# A nanobody against a Weeksellaceae Mur ligase C-terminal domain

The starting design is a 125-residue nanobody (VHH) that lays its CDR3 loop along a strand of the target, with CDR1 and CDR2 resting on a neighboring helix. The target is a Mur ligase C-terminal domain-containing protein from Weeksellaceae, possibly one domain of a longer chain. All structures here are models, and every effect on binding is a prediction drawn from them.

Target sequence: MIGSIRTFYPDKKLLVAFQPHLFSRTKDFAEGFAESLSQADELILLDIYPARELQENFEGITSDWLLKKVTLQNKEISTLSEALGKIQSKDFDILLTVGAGNIDTLYDPIVEWLGEM

Starting nanobody: QVQLVESGGGSVQAGGSLRLSCAASGKISDFVYFGWFRQAPGKEREGVAALWTGGGRTYYADSVKGRFTVSLDNAKNTVYLQMNSLKPEDTALYYCAANTVFYRNIKDWEKSEYWGQGTQVTVSA

Structure prediction before any mutation:
């Protein structure tokens, strides 16, 4: 997904907000996620959405752990509640939000904010 | 591969109505917005209406406000453009477009990632 976006918008500044879904999936696909996320210009990496998984069964599998694998310089961790404010503070041309969890609750506030244009 | 297929175009007398459909092959939830564009002969393509999928916020060009309504049916993976009180000036090839990203500036939405083939709308006086 990010690779395709980068190809289609080669000259646009791309901000990615990513919420990993499941500890198990994050563990299994960490290297691929990190490689893909490193194609952005800036990354806001949200806490892993656990669904019905328990952190205690995936010791050390956190968004901090994943973030360290990302080679992009402009990167940071965020909670969901902090994410909107961080997005609003960034200088970007295009924003990609990715995640199967509750990151979609950001859609309405983002649209409202961008509608002030 | 995402495909957008428009339908519902045709010929109608001024004052009439048409409903255009845009069927998406991918999940509609993967897109942040859908847009309708039109191109009349000898004119540049222009944005007509847009719908942001997350909040249902819409945009309409001034020339169609109050007459056109964009809507979404997630179950059918289909976006609609209801066109009422049609005028000869609405005659054009109508395109559906979609994006997976938010644009910081709404003027950039005209450079959409995915486009349909278009459906002709002809409004006779």
């Amino acid at each position: 997904m990010i690779g395709s976006i980068r190809t289609f918008y080669p000259d646009k500044k791309l901000l990615v907000a990513f919420q990993p879904h499941l500890f198990s999936r994050t563990k299994d696909f960490a290297e691929g996620f990190a490689e893909s996320l490193s194609q952005a210009d800036e990354l806001i990496l949200l806490d892993i959405y656990p669904a019905r998984e328990l952190q205690e069964n995936f010791e050390g599998i956190t968004s901090d752990w994943l973030l360290k694998k990302v080679t992009l310089q402009n990167k940071e961790i965020s909670t969901l509640s902090e994410a909107l404010g961080k997005i609003q503070s960034k200088d970007f041309d295009i924003l990609l939000t990715v995640g199967a969890g509750n990151i979609d609750t950001l859609y309405d506030p983002i649209v409202e904010w961008l509608g002030e244009m | 591969q995402v495909q957008l297929v428009e339908s519902g175009g045709g010929s109608v007398q001024a004052g009439g109505s048409l409903r255009l459909s845009c069927a998406a092959s991918g999940k509609i939830s993967d897109f942040v917005y859908f847009g309708w564009f039109r191109q009349a002969p000898g004119k540049e393509r222009e944005g007509v209406a847009a719908l942001w999928t997350g909040g249902g916020r819409t945009y309409y060009a001034d020339s169609v406000k109050g007459r056109f309504t964009v809507s979404l049916d997630n179950a059918k993976n289909t976006v609609y453009l209801q066109m009422n009180s049609l005028k000869p000036e609405d005659t054009a090839l109508y395109y559906c477009a979609a994006n997976t990203v938010f644009y910081r500036n709404i003027k950039d939405w005209e450079k959409s990632e995915y486009w349909g083939q278009g459906t002709q709308v002809t409004v006779s006086a």

Numbering is sequential along each chain and follows no antibody scheme. Each chain has an Asp108.

In CDR3, Phe102 and Arg104 form backbone hydrogen bonds with target Leu95 and Asp93. Val101, Phe102 and Tyr103 pack against the strand and the residues flanking it. Binder Asn99, Tyr103, Lys111 and Glu113 gather around target Phe8 and Tyr9, and binder Asp108 forms a salt bridge with target Lys12. On the helix side, binder Val32, Trp52, Gly55 and Arg57 meet target Tyr107, Asp108 and Val111.

Each design is made from, and compared with, the parent sequence, meaning the best one so far.

## N105F

N105F leaves predicted affinity about the same. Neither asparagine nor phenylalanine keeps a steady contact with the target from this CDR3 position, so the added ring seems to have nothing to bury against. The parent sequence keeps Asn105.

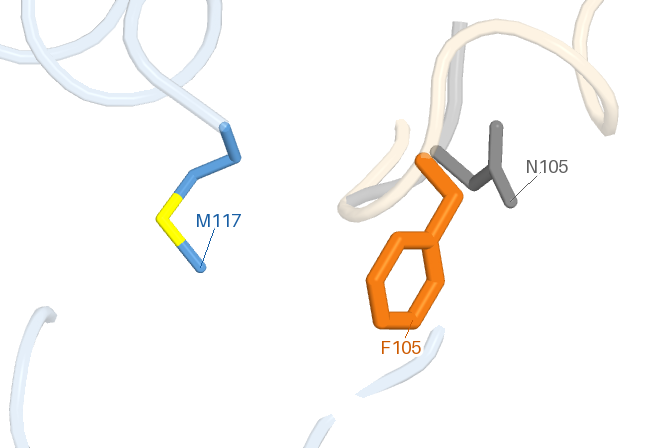
N105F near target Met117, with the old side chain in gray, the new one in orange and the target's residues in blue. These views use one predicted model apiece and draw its polar contacts as dashes; some don't hold up in repeat predictions, and the text doesn't count them.

## V101A/F102N/Y103F/S112R

With V101A/F102N/Y103F/S112R, the nanobody is far less likely to bind, by the model, and has no reliable placement on the target. In the parent sequence, Val101 packs among target Ile5, Tyr9 and Ile94 through Leu96, while Phe102 lies between Leu95 and the helix. Alanine and asparagine offer much less nonpolar surface, a plausible cause. However, Tyr103 also loses its hydroxyl, and Ser112, which grazes target Phe8, becomes large and charged, so no single mutation can be blamed. The set is dropped.

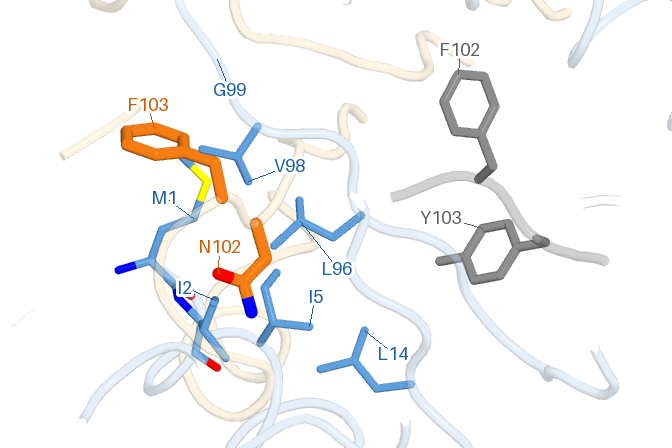
Y103F and F102N laid onto the earlier design's pose, with target residues including Ile5, Leu14 and Leu96.

## G54T/N99D/Y103R/E113D

Predicted affinity falls sharply with G54T/N99D/Y103R/E113D, and again the model cannot settle on a pose. Binder Asn99, Tyr103 and Glu113 all contact target Tyr9 in the parent sequence, and Gly54 in CDR2 brushes the helix. Putting new charges beside Tyr9 while removing an aromatic partner may disrupt that patch, though the effects cannot be separated. None of these mutations is kept.

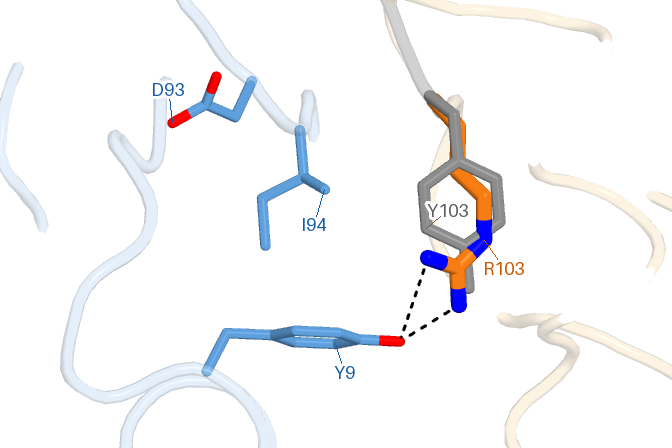
Y103R with target Tyr9, Asp93 and Ile94.

## F102S/S112G

F102S/S112G makes predicted binding much weaker. Ser102 retains the backbone hydrogen bond to target Leu95, but the ring's packing against Leu95, Tyr107, Ile110, Val111 and Leu114 is gone. Gly112 gives up only a glancing contact with target Phe8. Binder Val32, Asn99 and Asp108 also lose their links to target Tyr107, Tyr9 and Lys12.

The emptied hydrophobic pocket is the likelier cause, although neither mutation is tested alone. The parent sequence stands.

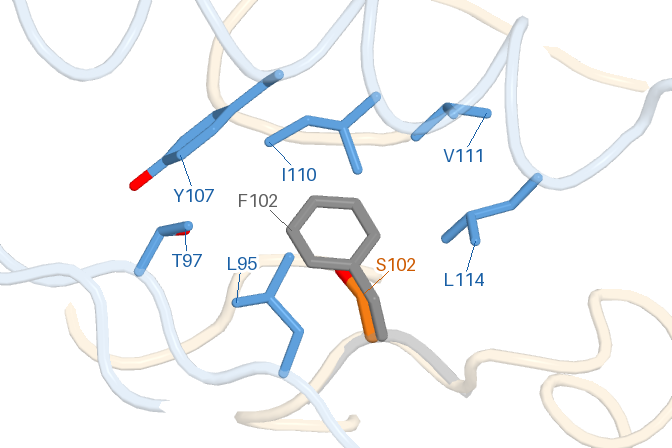
F102S among target Leu95, Tyr107, Ile110, Val111 and Leu114.

## W52T/G55K/V101L/F102N

The combination W52T/G55K/V101L/F102N is computed to be strongly unfavorable, with no dependable pose. In the parent sequence, CDR2 Trp52 packs on target Val111 and the Gly55 backbone bonds to target Asp108. The design alters both positions, enlarges Val101 and makes position 102 polar, and it is discarded. Every design that replaces Phe102 has fared badly, which suggests the ring matters, though other mutations accompany each replacement.

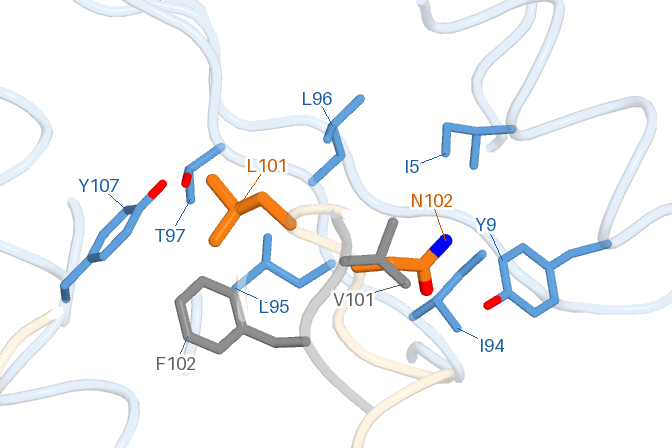
F102N and V101L laid onto the earlier design's pose, near target Ile5, Tyr9, Leu95 and Tyr107.

## E113Y

Predicted affinity is lower with E113Y. Glu113 in CDR3 packs against target Phe8 and Tyr9, whereas tyrosine finds no lasting contact. The salt bridge from binder Asp108 to target Lys12 also disappears. A rigid ring may fit this edge less well than a flexible glutamate, so aromatic neighbors do not guarantee stacking. Glu113 stays.

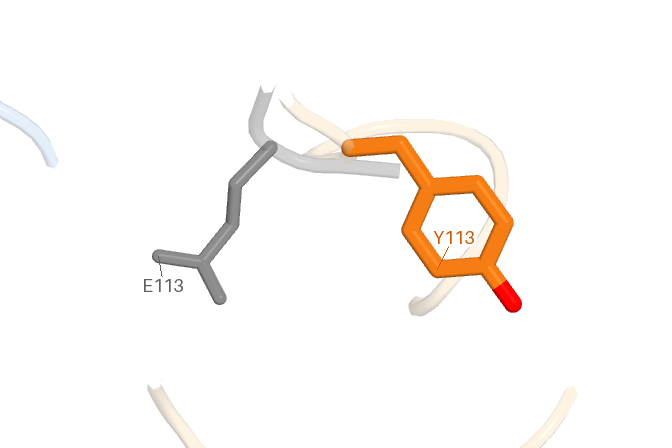
E113Y with the old binder laid onto the new pose, where no target residue is close enough to be drawn.

## G54R

G54R raises predicted affinity. Gly54 only skims target Tyr107 and Asp108, while arginine packs on Tyr107 and reaches target Asp104 to form a salt bridge. Binder Val32 and Thr53 gain hydrogen bonds to Tyr107, although Val101 loses its packing on target Tyr9.

Arginine probably suits this spot because its long stem can lie on the ring while its charged tip meets an acid. This design becomes the parent sequence.

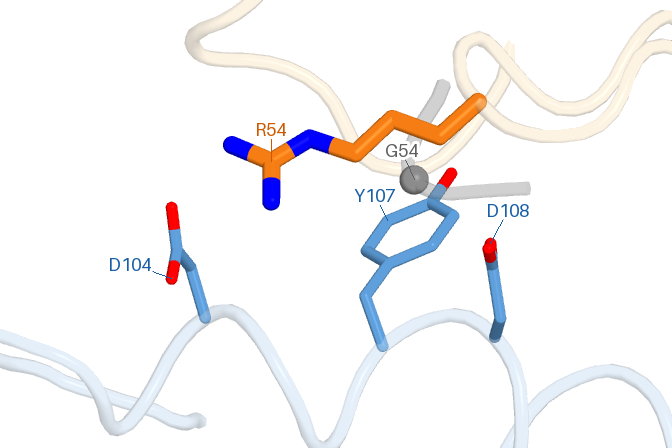
G54R with target Asp104, Tyr107 and Asp108.

## R54Y

Predicted binding is weaker after R54Y. Tyrosine still packs on target Tyr107 but cannot form the salt bridge with Asp104. The hydrogen bonds from binder Val32 and Thr53 to Tyr107 go too, while Val101 regains target Tyr9. Bulk alone apparently does not reproduce the effect of arginine, which is retained.

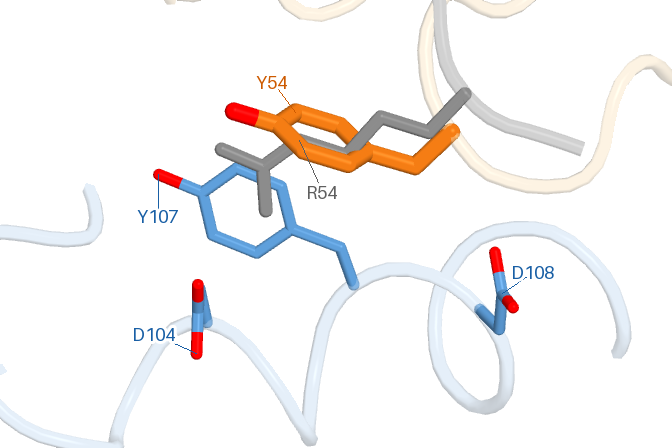
R54Y with target Asp104, Tyr107 and Asp108.

## W52Y

W52Y has little effect on predicted affinity. Tyrosine packs on target Val111 as tryptophan does, and the neighboring Thr53 loses its backbone hydrogen bond to target Tyr107. Either aromatic seems able to cover this part of the helix. The parent sequence is unchanged.

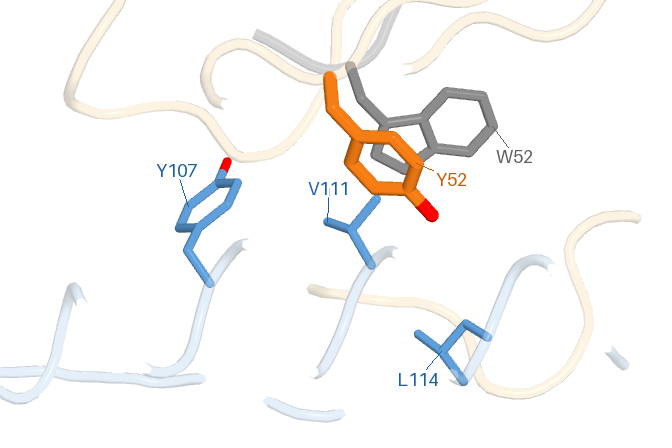
W52Y beside target Tyr107, Val111 and Leu114.

## W52Y/T53V/N99S/Y103F

With W52Y/T53V/N99S/Y103F, predicted affinity is higher. Tyr52 now packs on target Tyr107 as well as Val111, and Val53 keeps the backbone hydrogen bond to Tyr107 while losing the one made by threonine's hydroxyl. Ser99 and Phe103 give up hydrogen bonds to target Tyr9, but Phe103 still packs on Tyr9 and Ile94. Elsewhere, Phe102 loses contact with target Val111, and binder Lys111 comes close to the like-charged target Lys12.

The lost hydrogen bonds appear dispensable, perhaps because they barely repay the cost of shedding water. W52Y alone is neutral, so the gain presumably depends on the other mutations or on the combination. All four enter the parent sequence.

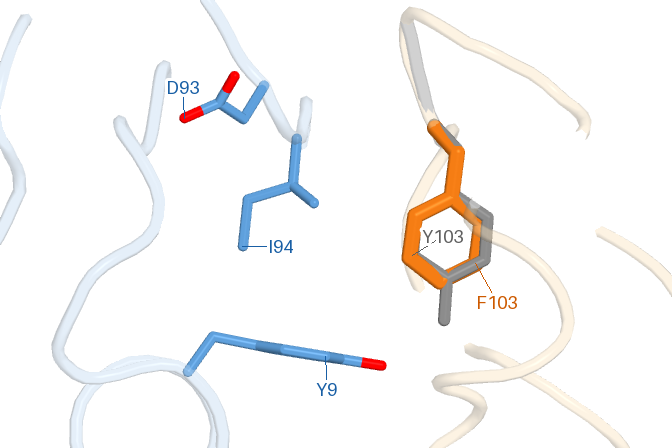
Y103F against target Tyr9, Asp93 and Ile94.

## T100K/V101T

Predicted affinity falls with T100K/V101T. Position 100 in CDR3 touches the target only lightly with either side chain. Val101 packs on target Ile5, Tyr9, Ile94 and Leu96, but Thr101 holds only Ile5, and new hydrogen bonds from binder Glu113 to Tyr9 do not make up the difference.

Threonine has nearly the shape of valine, so its hydroxyl may be unwelcome in this nonpolar site, though the lysine could also contribute. The pair is dropped.

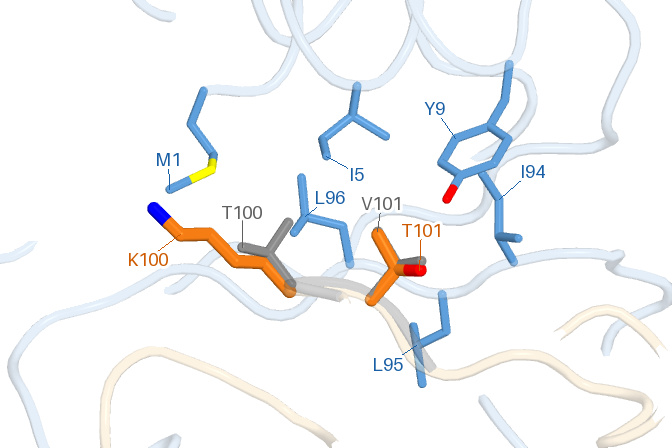
V101T and T100K near target Met1, Ile5, Tyr9, Ile94 and Leu96.

## K111N

K111N is computed to be roughly neutral. Asparagine at this CDR3 position keeps the backbone hydrogen bond to target Tyr9 and removes the positive charge beside target Lys12. That repulsion is probably mild, as it often is where water screens the charges. Binder Lys111 remains.

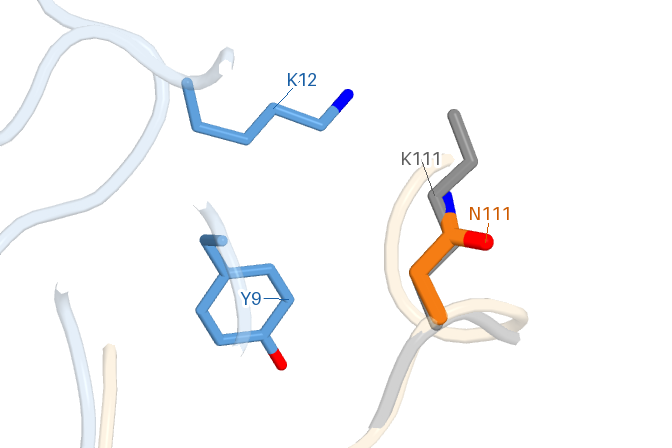
K111N beside target Tyr9 and Lys12.

## T100S

With T100S, the design is about as likely to bind as the parent sequence, by the model. Serine and threonine both just graze target Ile5 and Leu96, so the methyl group seems to add little. Thr100 is kept.

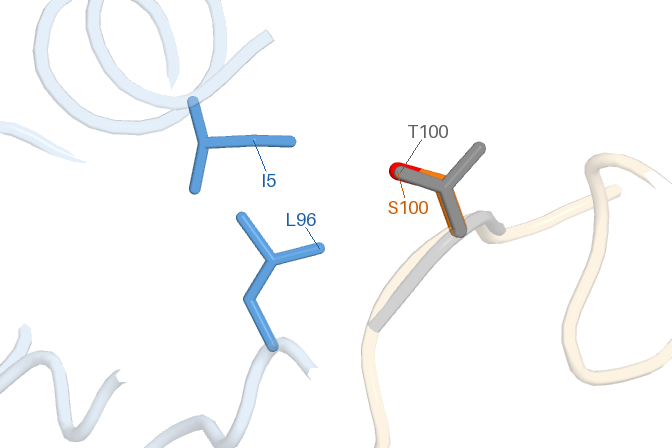
T100S near target Ile5 and Leu96.

## G55N/R57K

Predicted binding is stronger with G55N/R57K. In the parent sequence, Gly55 makes only faint contact with target Asp108. Asn55 hydrogen-bonds to that residue and packs on Tyr107. Lys57 keeps arginine's packing on target Val111 and adds a salt bridge to target Glu112. Meanwhile binder Asp30 picks up target Met1, and Arg54 loses its salt bridge to Asp104.

Both new CDR2 side chains plausibly complement the acidic residues of the helix, but their contributions cannot be told apart. Both are carried forward.

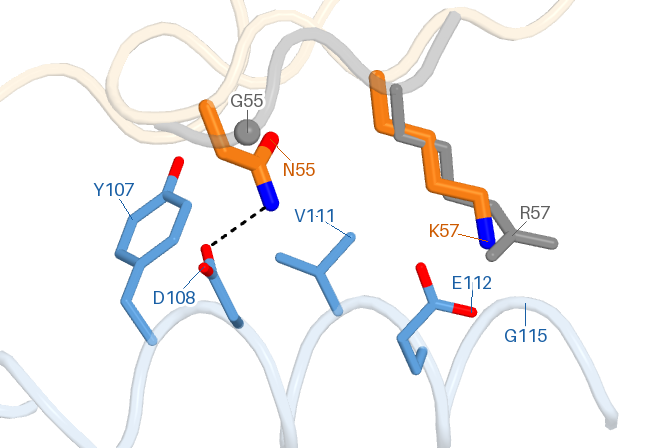
R57K and G55N along target Tyr107, Asp108, Val111 and Glu112.

## Y33S

Y33S is computed to be favorable. Neither tyrosine nor serine at this CDR1 position contacts the target steadily, and the only change at the interface is that binder Asp30 lets go of target Met1. The contacts do not explain the gain, which might come from how the nanobody's own loops settle. Ser33 joins the parent sequence.

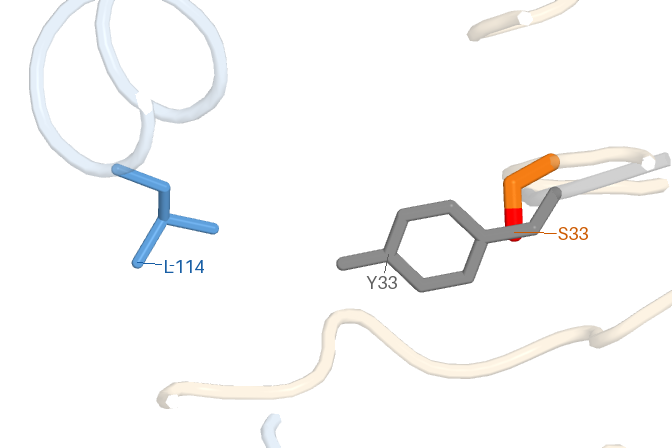
Y33S near target Leu114.

## F103L

Predicted affinity is much lower with F103L. Phe103 packs on target Tyr9 and Ile94, while leucine makes only marginal contact with these and with Asp93 and Leu114. Hydrophobicity alone appears insufficient here, and the site probably needs the flat, extended ring that tyrosine and phenylalanine share. Phe103 stays.

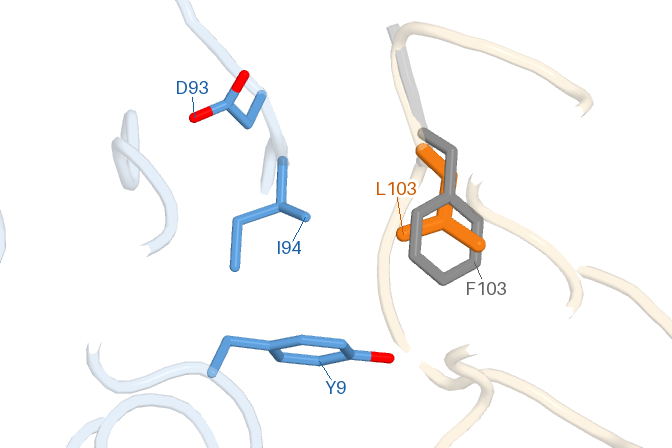
F103L with target Tyr9, Asp93 and Ile94.

## V32S

V32S makes the design far less likely to bind, by the model. Both residues form the same backbone hydrogen bond from CDR1 to target Tyr107, so the contacts leave the loss unexplained. Valine may help hold the loop in shape or shield the bond from water. Val32 is retained.

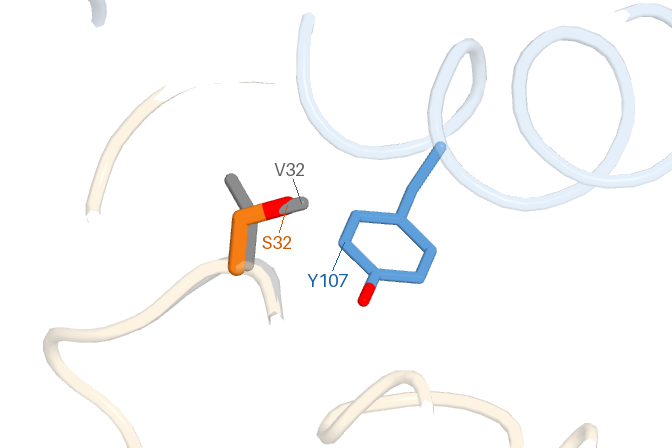
V32S next to target Tyr107.

## The resulting design

The best design overall is the one produced by Y33S, which carries Y33S/W52Y/T53V/G54R/G55N/R57K/N99S/Y103F relative to the start. Its predicted affinity is much higher than that of the starting nanobody, and its interface is modeled with confidence.

Final nanobody: QVQLVESGGGSVQAGGSLRLSCAASGKISDFVSFGWFRQAPGKEREGVAALYVRNGKTYYADSVKGRFTVSLDNAKNTVYLQMNSLKPEDTALYYCAASTVFFRNIKDWEKSEYWGQGTQVTVSA

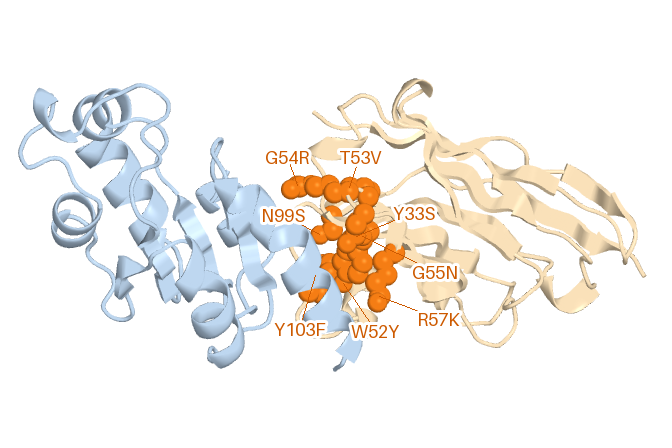
The whole final complex, with the target in pale blue, the binder in pale orange and the side chains that differ from the start as orange spheres.

## What the target favors

The predictions favor a CDR3 that pairs with the target's strand at Asp93 and Leu95 and fills the hydrophobic surface on either side. That means a nonpolar valine at binder position 101, phenylalanine at 102 between strand and helix, and an aromatic ring at 103 against target Tyr9 and Ile94. Binder Arg104, which reaches target Lys90, Phe92 and Trp113, and binder Asp108, which pairs with Lys12, also contribute contacts, though neither is mutated.

On the helix, the models favor surrounding target Tyr107 with binder Val32, an aromatic at 52, the backbone of 53 and arginine at 54. Asn55 and Lys57 are favored as a pair, facing target Asp108 and Val111. The salt bridges from Arg54 and Lys57 do not persist in the final model, so they are less dependable than the packing and hydrogen bonds. Serine is preferred over tyrosine at 33 despite making no steady contact.

The predictions argue against small or polar residues at binder positions 101 and 102, though that evidence comes from combined mutations. Single mutations argue against leucine at 103, serine at 32, and tyrosine at 54 or 113. Positions 100, 105 and 111 tolerate the single mutations tried, with no predicted gain.